# A nanobody at the surface of a universal stress protein

The target was a universal stress protein from Rhodobacterales, possibly a single domain of it. Its site combined a polar, acidic loop near the amino terminus, a neighboring strand and a helical stretch rich in hydrophobic side chains.

Target sequence: MYSNILVPIALDNEDDRTPQALNIAKTLAADGATITLLHVVEAVPSYAISYISSDILDATRKGIESEMARLAAENGANSVVIEGHAGRSILDYAEEQGNDLIVIASHRPGMQTLLLGSTATHVVRHALCSVHVLR

Starting nanobody sequence: QVQLQESGGGVVGPGGSLRLACAFSGRYASFNVMAWFRQTPGEERDFVAAIGGVGDVTSYGDFVEGRFTITRDNAKNTVNLQMNFLKPEDTADYYCAAFDLYLLSFSDVYWGQGTQVTVSS

All structures and binding effects described here came from prediction rather than measurement. Numbering is sequential along each chain and follows no antibody convention. Each variant was made from, and compared with, the best design so far, called the parent sequence. Edits always refer to the binder.

## CDR1 and CDR3 around the acidic loop

The first variant combined Y28N, F99W, L101I and D108R. Binder Y28 lay against target L11, D12 and N13, and F99 against target A48 and I52, while the other two made only glancing contacts. The predicted result was a large setback. No reliable pose emerged, so the contacts could not explain the loss.

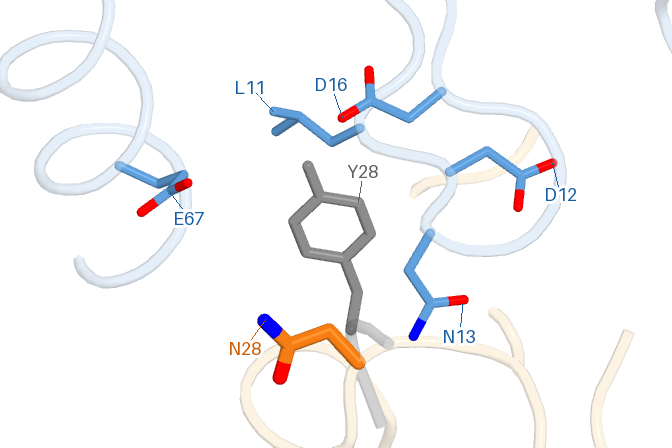
Y28N is shown with the old side chain in gray, the new one in orange, and target L11, D12, N13, D16 and E67 in blue. Dashes in these pictures mark polar contacts in a single prediction; the text counts only contacts that most of the models share.

D108Y replaced an aspartate that grazed target Y47. In this variant, modelled recognition of the target was poorer. The tyrosine hydrogen-bonded to target R108, but the backbones of binder Q1 and R27 lost their bonds to target E14 and N13, perhaps outweighing that gain.

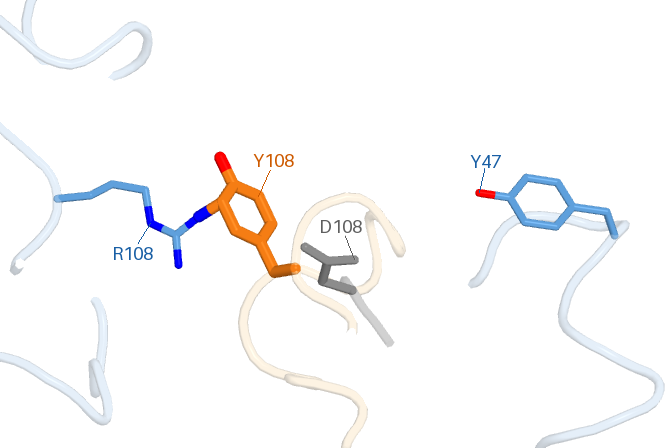
D108Y is shown with target Y47 and R108.

Y28N alone removed the ring resting on target L11, D12 and N13. Binding dropped, according to the model. The asparagine only brushed the loop, and binder R27 lost its salt bridge to target D16, suggesting that the ring also helped position its neighbor.

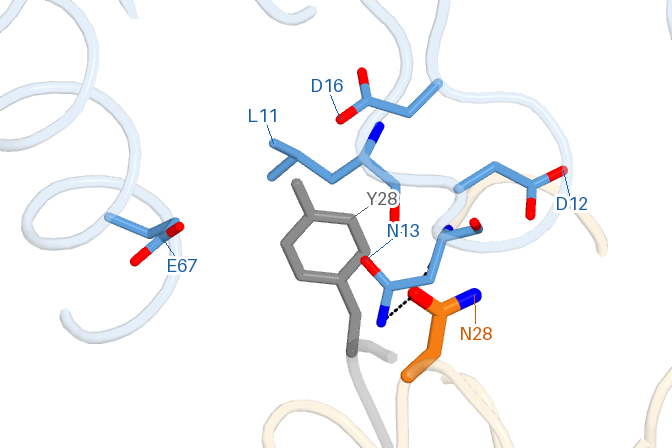
Y28N is shown with target L11, D12, N13, D16 and E67.

F106R replaced a phenylalanine in faint contact with target E42. Relative to the parent sequence, it seemed to leave predicted complex formation unaffected, and it was not kept. The arginine merely skimmed target Q112, so neither side chain appeared to contribute much.

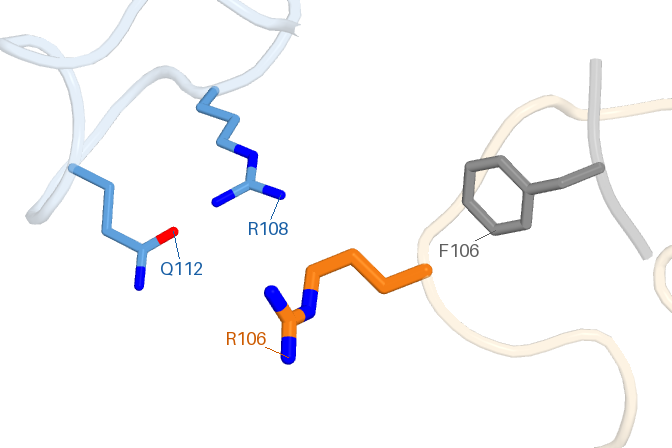
F106R is shown near target R108 and Q112, with the old binder laid onto the new pose.

L104S put a small polar residue where leucine had leaned on target A10. The modelled binder probably held the target about as tightly, and the parent sequence stayed. Serine made only light contacts, but binder V2 reached target N13 and binder Y28 reached target E67, possibly compensating.

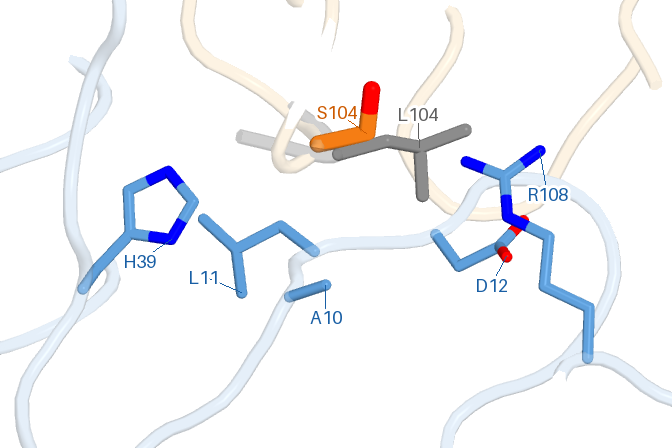
L104S is shown with target A10, L11, D12, H39 and R108.

R27L removed an arginine that paired with target D16 and bonded through its backbone to target N13. Our model estimated that the edit greatly diminished binding. There was no dependable pose to inspect, but leucine cannot form a salt bridge, a plausible handicap beside an acidic loop.

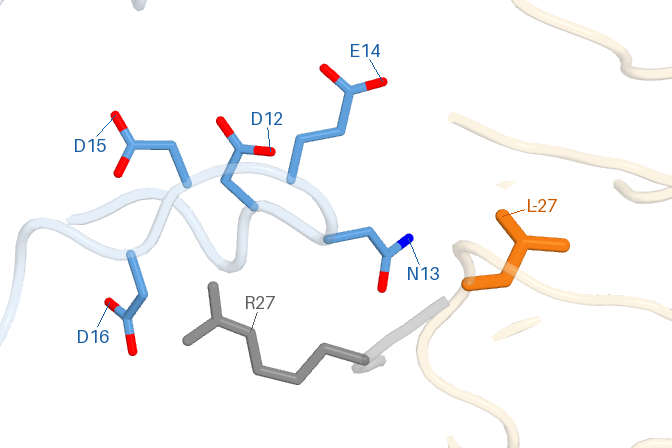
R27L is shown on the earlier design's pose, beside target residues D12 through D16.

## CDR1 and CDR2 along the helical face

F31L shrank a side chain lying on target G63, I64 and E67. The computed result was an improvement, and this variant became the parent sequence. Leucine kept the same partners, while binder N32 and Y110 gained hydrogen bonds to target N13 and E14, and binder Q1 lost its own. Less bulk against the helix may have let the binder settle more closely.

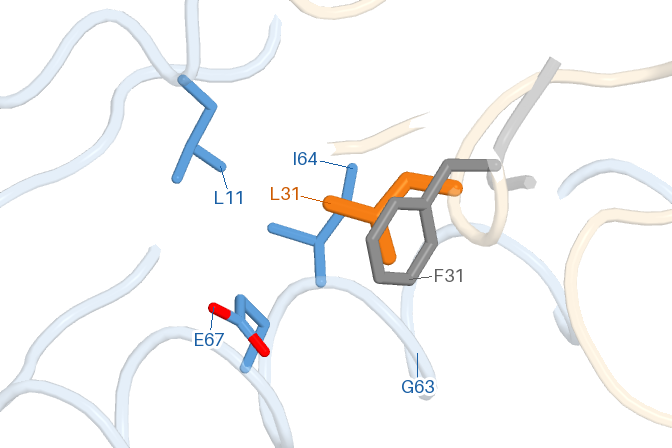
F31L is shown with target L11, G63, I64 and E67.

G55P altered a glycine with no lasting target contact. Predicted recognition was poorer in this variant. Although proline reached target A59, its ring restricts the backbone, and CDR2 may have needed a conformation more accessible to glycine.

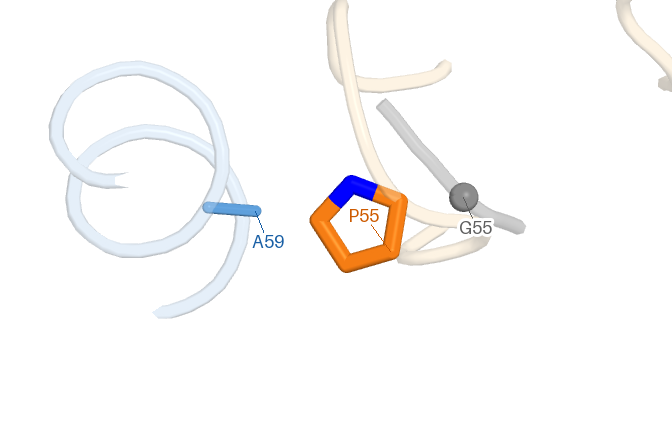
G55P is shown with target A59.

G52S added a side chain where glycine grazed target I56. Binding held steady in the model, and the edit was not retained. Serine brushed target I56 and A59, apparently adding little, while binder S59 lost its hydrogen bond to the backbone of target Y51.

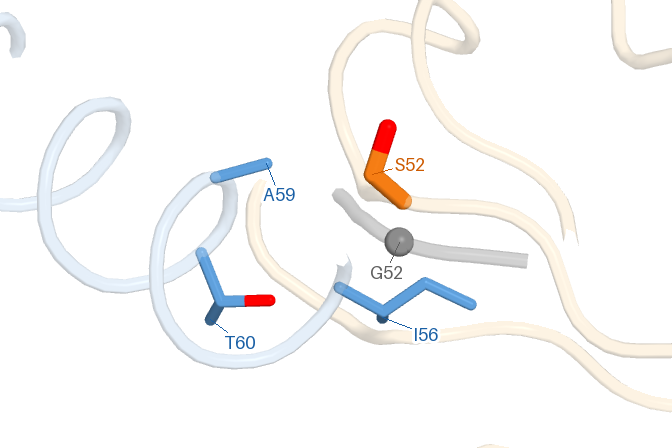
G52S is shown with target I56, A59 and T60.

## Where the acidic loop meets strand and helix

G26Y, Y28F, V54L and S105K came together. Binder Y28 now touched target L11, D12 and E67 and hydrogen-bonded to N13 and D16, whereas the other three were peripheral. Relative to the parent sequence, the set seemed to disfavor modelled complex formation. Binder F28 kept target L11 and E67 but lost the hydrogen bonds, while binder Y26 met target N13. The missing hydroxyl was a plausible cause, though it was not isolated.

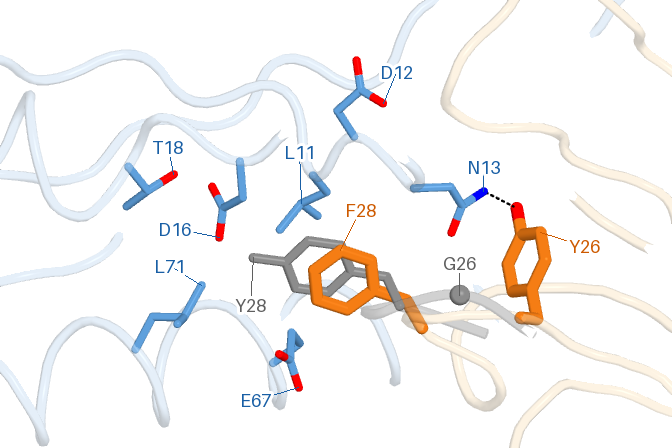
Y28F and G26Y are shown with target residues including L11, N13, D16 and E67.

Another variant joined R27H, I51V, T58M and Y102L. Binder R27 paired with target D16, and binder I51 and T58 skimmed target I56. Binder Y102 rested on target V41, T60 and I64, its backbone bonding to target H39. Together, the edits probably left the modelled binder holding less tightly. Histidine lacked the salt bridge, and leucine lay on target L11 and I64 without the H39 bond. Either loss could have mattered.

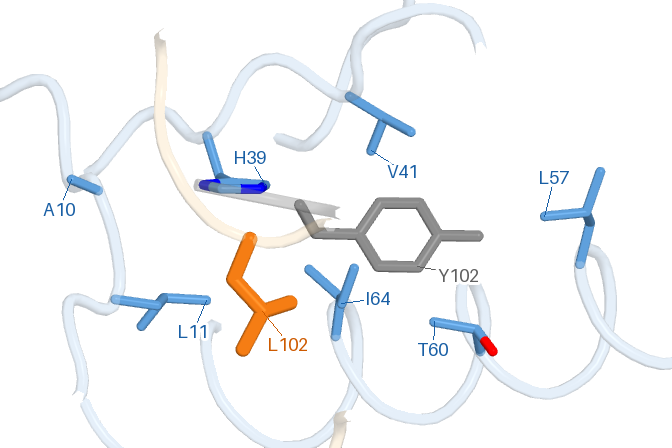
Y102L is shown with target residues including L11, H39, V41, T60 and I64.

Y28N was then repeated in the F31L background, where the tyrosine spanned the target's acidic loop and helical E67. Our model estimated that it sharply diminished binding. Asparagine touched target L11 and bonded to its backbone, but binder R27 again lost its salt bridge. The short amide apparently could not replace a ring linking loop and helix.

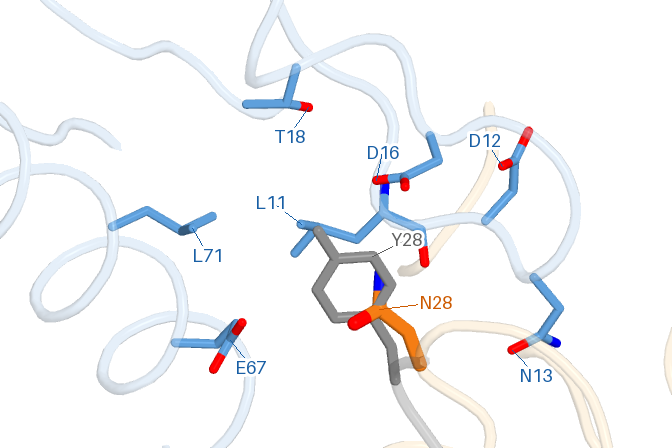
Y28N is shown with target residues including L11, D12, N13, D16 and E67.

## The rim and the hydrophobic patch

N32Y, L104S, F106R and D108Y were combined next. Binder N32 hydrogen-bonded to target N13, and binder L104 lay on target A10 and T119. Binder F106 grazed target E42 and R108, while binder D108 had no stable partner. The prediction was an improvement, and all four edits entered the parent sequence.

The new side chains scarcely met the target, but binder L103 gained a backbone-to-backbone bond with target L11, and binder Y102 reached target L57, suggesting that CDR3 had reseated. No single edit could be credited. On the starting sequence, L104S and F106R had been neutral and D108Y unfavorable, and N32Y was never tried alone.

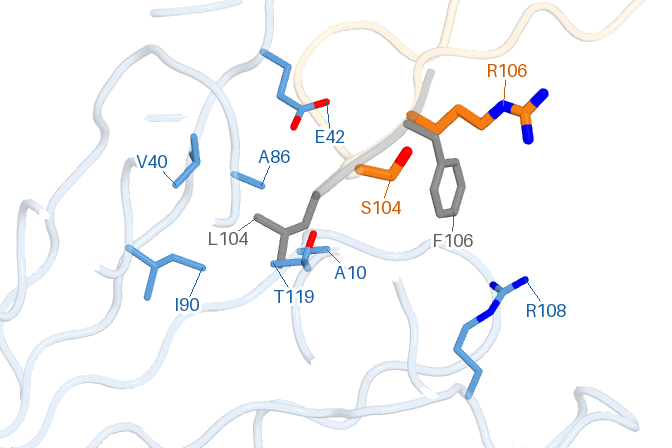
L104S and F106R are shown with target residues including A10, E42, R108 and T119.

S59T added a methyl group to a serine bonded to the backbone of target Y51. Computed recognition was intact, and the parent sequence stood. Threonine lost that bond, while binder R106 gained a salt bridge to target D12. As with G52S, the bond looked dispensable.

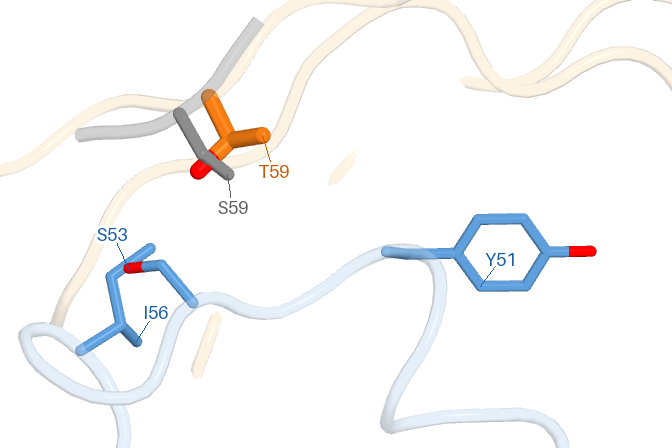
S59T is shown with target Y51, S53 and I56.

Y102W enlarged a ring nestled among target V41, V44, L57, T60, R61 and I64. Predicted binding held steady, so tyrosine stayed. Tryptophan preserved those contacts and the bond to target H39, and added a hydrogen bond to the backbone of target E42. This patch seemed to accept either aromatic residue.

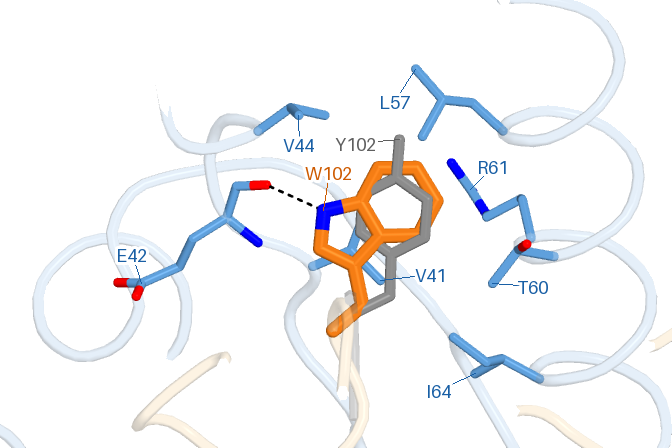
Y102W is shown with target V41, E42, V44, L57, T60, R61 and I64.

Y32M replaced the recently introduced tyrosine, which only brushed target N13. The edit probably left the modelled binder holding more tightly, and it was carried forward. Methionine made equally little contact, but binder Y28 regained packing against target D16, and binder Y110 its bond to target E14. The benefit may have been indirect, with a flexible side chain giving its neighbors room.

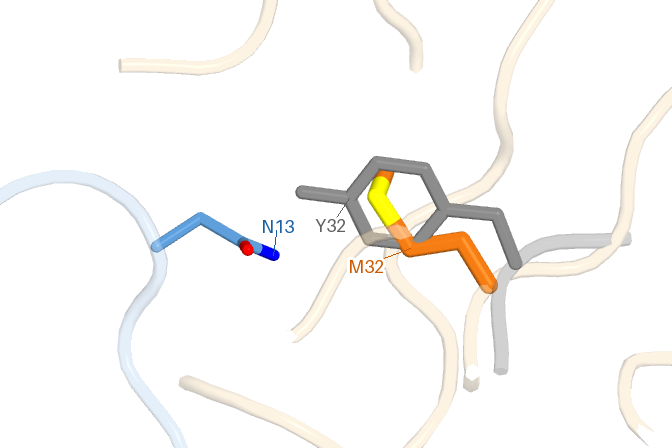
Y32M is shown with target N13.

R27G, Y28K, V54I and L101F were introduced together. Binder R27 and Y28 held the acidic loop, binder V54 touched target A59, and binder L101 lay on target V44, A48 and I52. Relative to the parent sequence, the combination seemed to strongly disfavor predicted complex formation. Lysine paired with target E67 but sat near the like charge of target R70. Isoleucine and phenylalanine gained helical contacts, yet the bonds from binder positions 27 and 28 to target N13 and D16 vanished, a likely though unisolated cause.

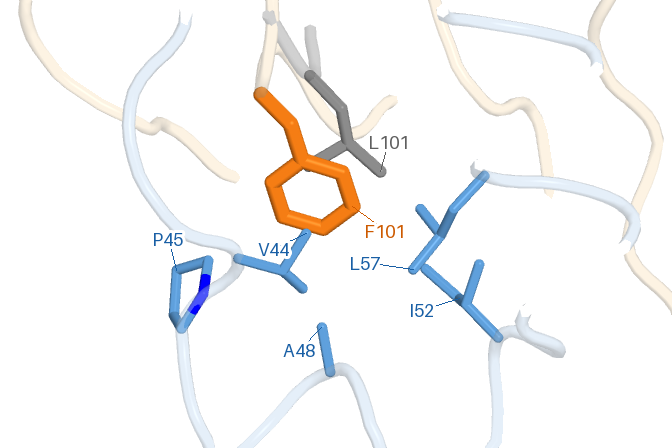
L101F is shown with target V44, P45, A48, I52 and L57.

## The interface as a whole

The best design carried F31L, N32M, L104S, F106R and D108Y. It ranked far above the start in the predictions, with moderate confidence in its interface.

Final sequence: QVQLQESGGGVVGPGGSLRLACAFSGRYASLMVMAWFRQTPGEERDFVAAIGGVGDVTSYGDFVEGRFTITRDNAKNTVNLQMNFLKPEDTADYYCAAFDLYLSSRSYVYWGQGTQVTVSS

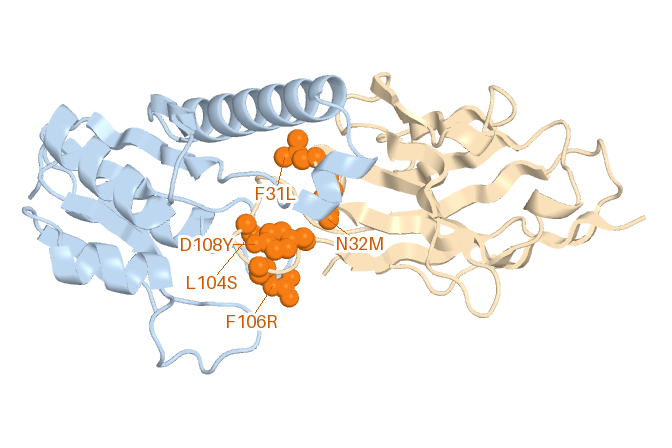
The final complex is shown with the target in pale blue, the binder in pale orange and side chains differing from the start as orange spheres.

At the target's acidic loop, the predictions favored arginine at binder position 27 to pair with target D16, and tyrosine at 28 to span target L11 and E67 while hydrogen-bonding to D16. Binder position 102 suited a large aromatic residue, tyrosine or tryptophan, between strand and helix. Hydrophobic binder residues V33, F37, F47, F99 and L101 covered the target surface from V44 to I56, although none was tested alone.

Around these anchors, the predictions preferred leucine to phenylalanine at binder position 31 and methionine to tyrosine at 32, and they tolerated polar residues at 104 and 106. They argued against proline at binder position 55 and, above all, against giving up the hold on the acidic loop in exchange for extra contacts elsewhere.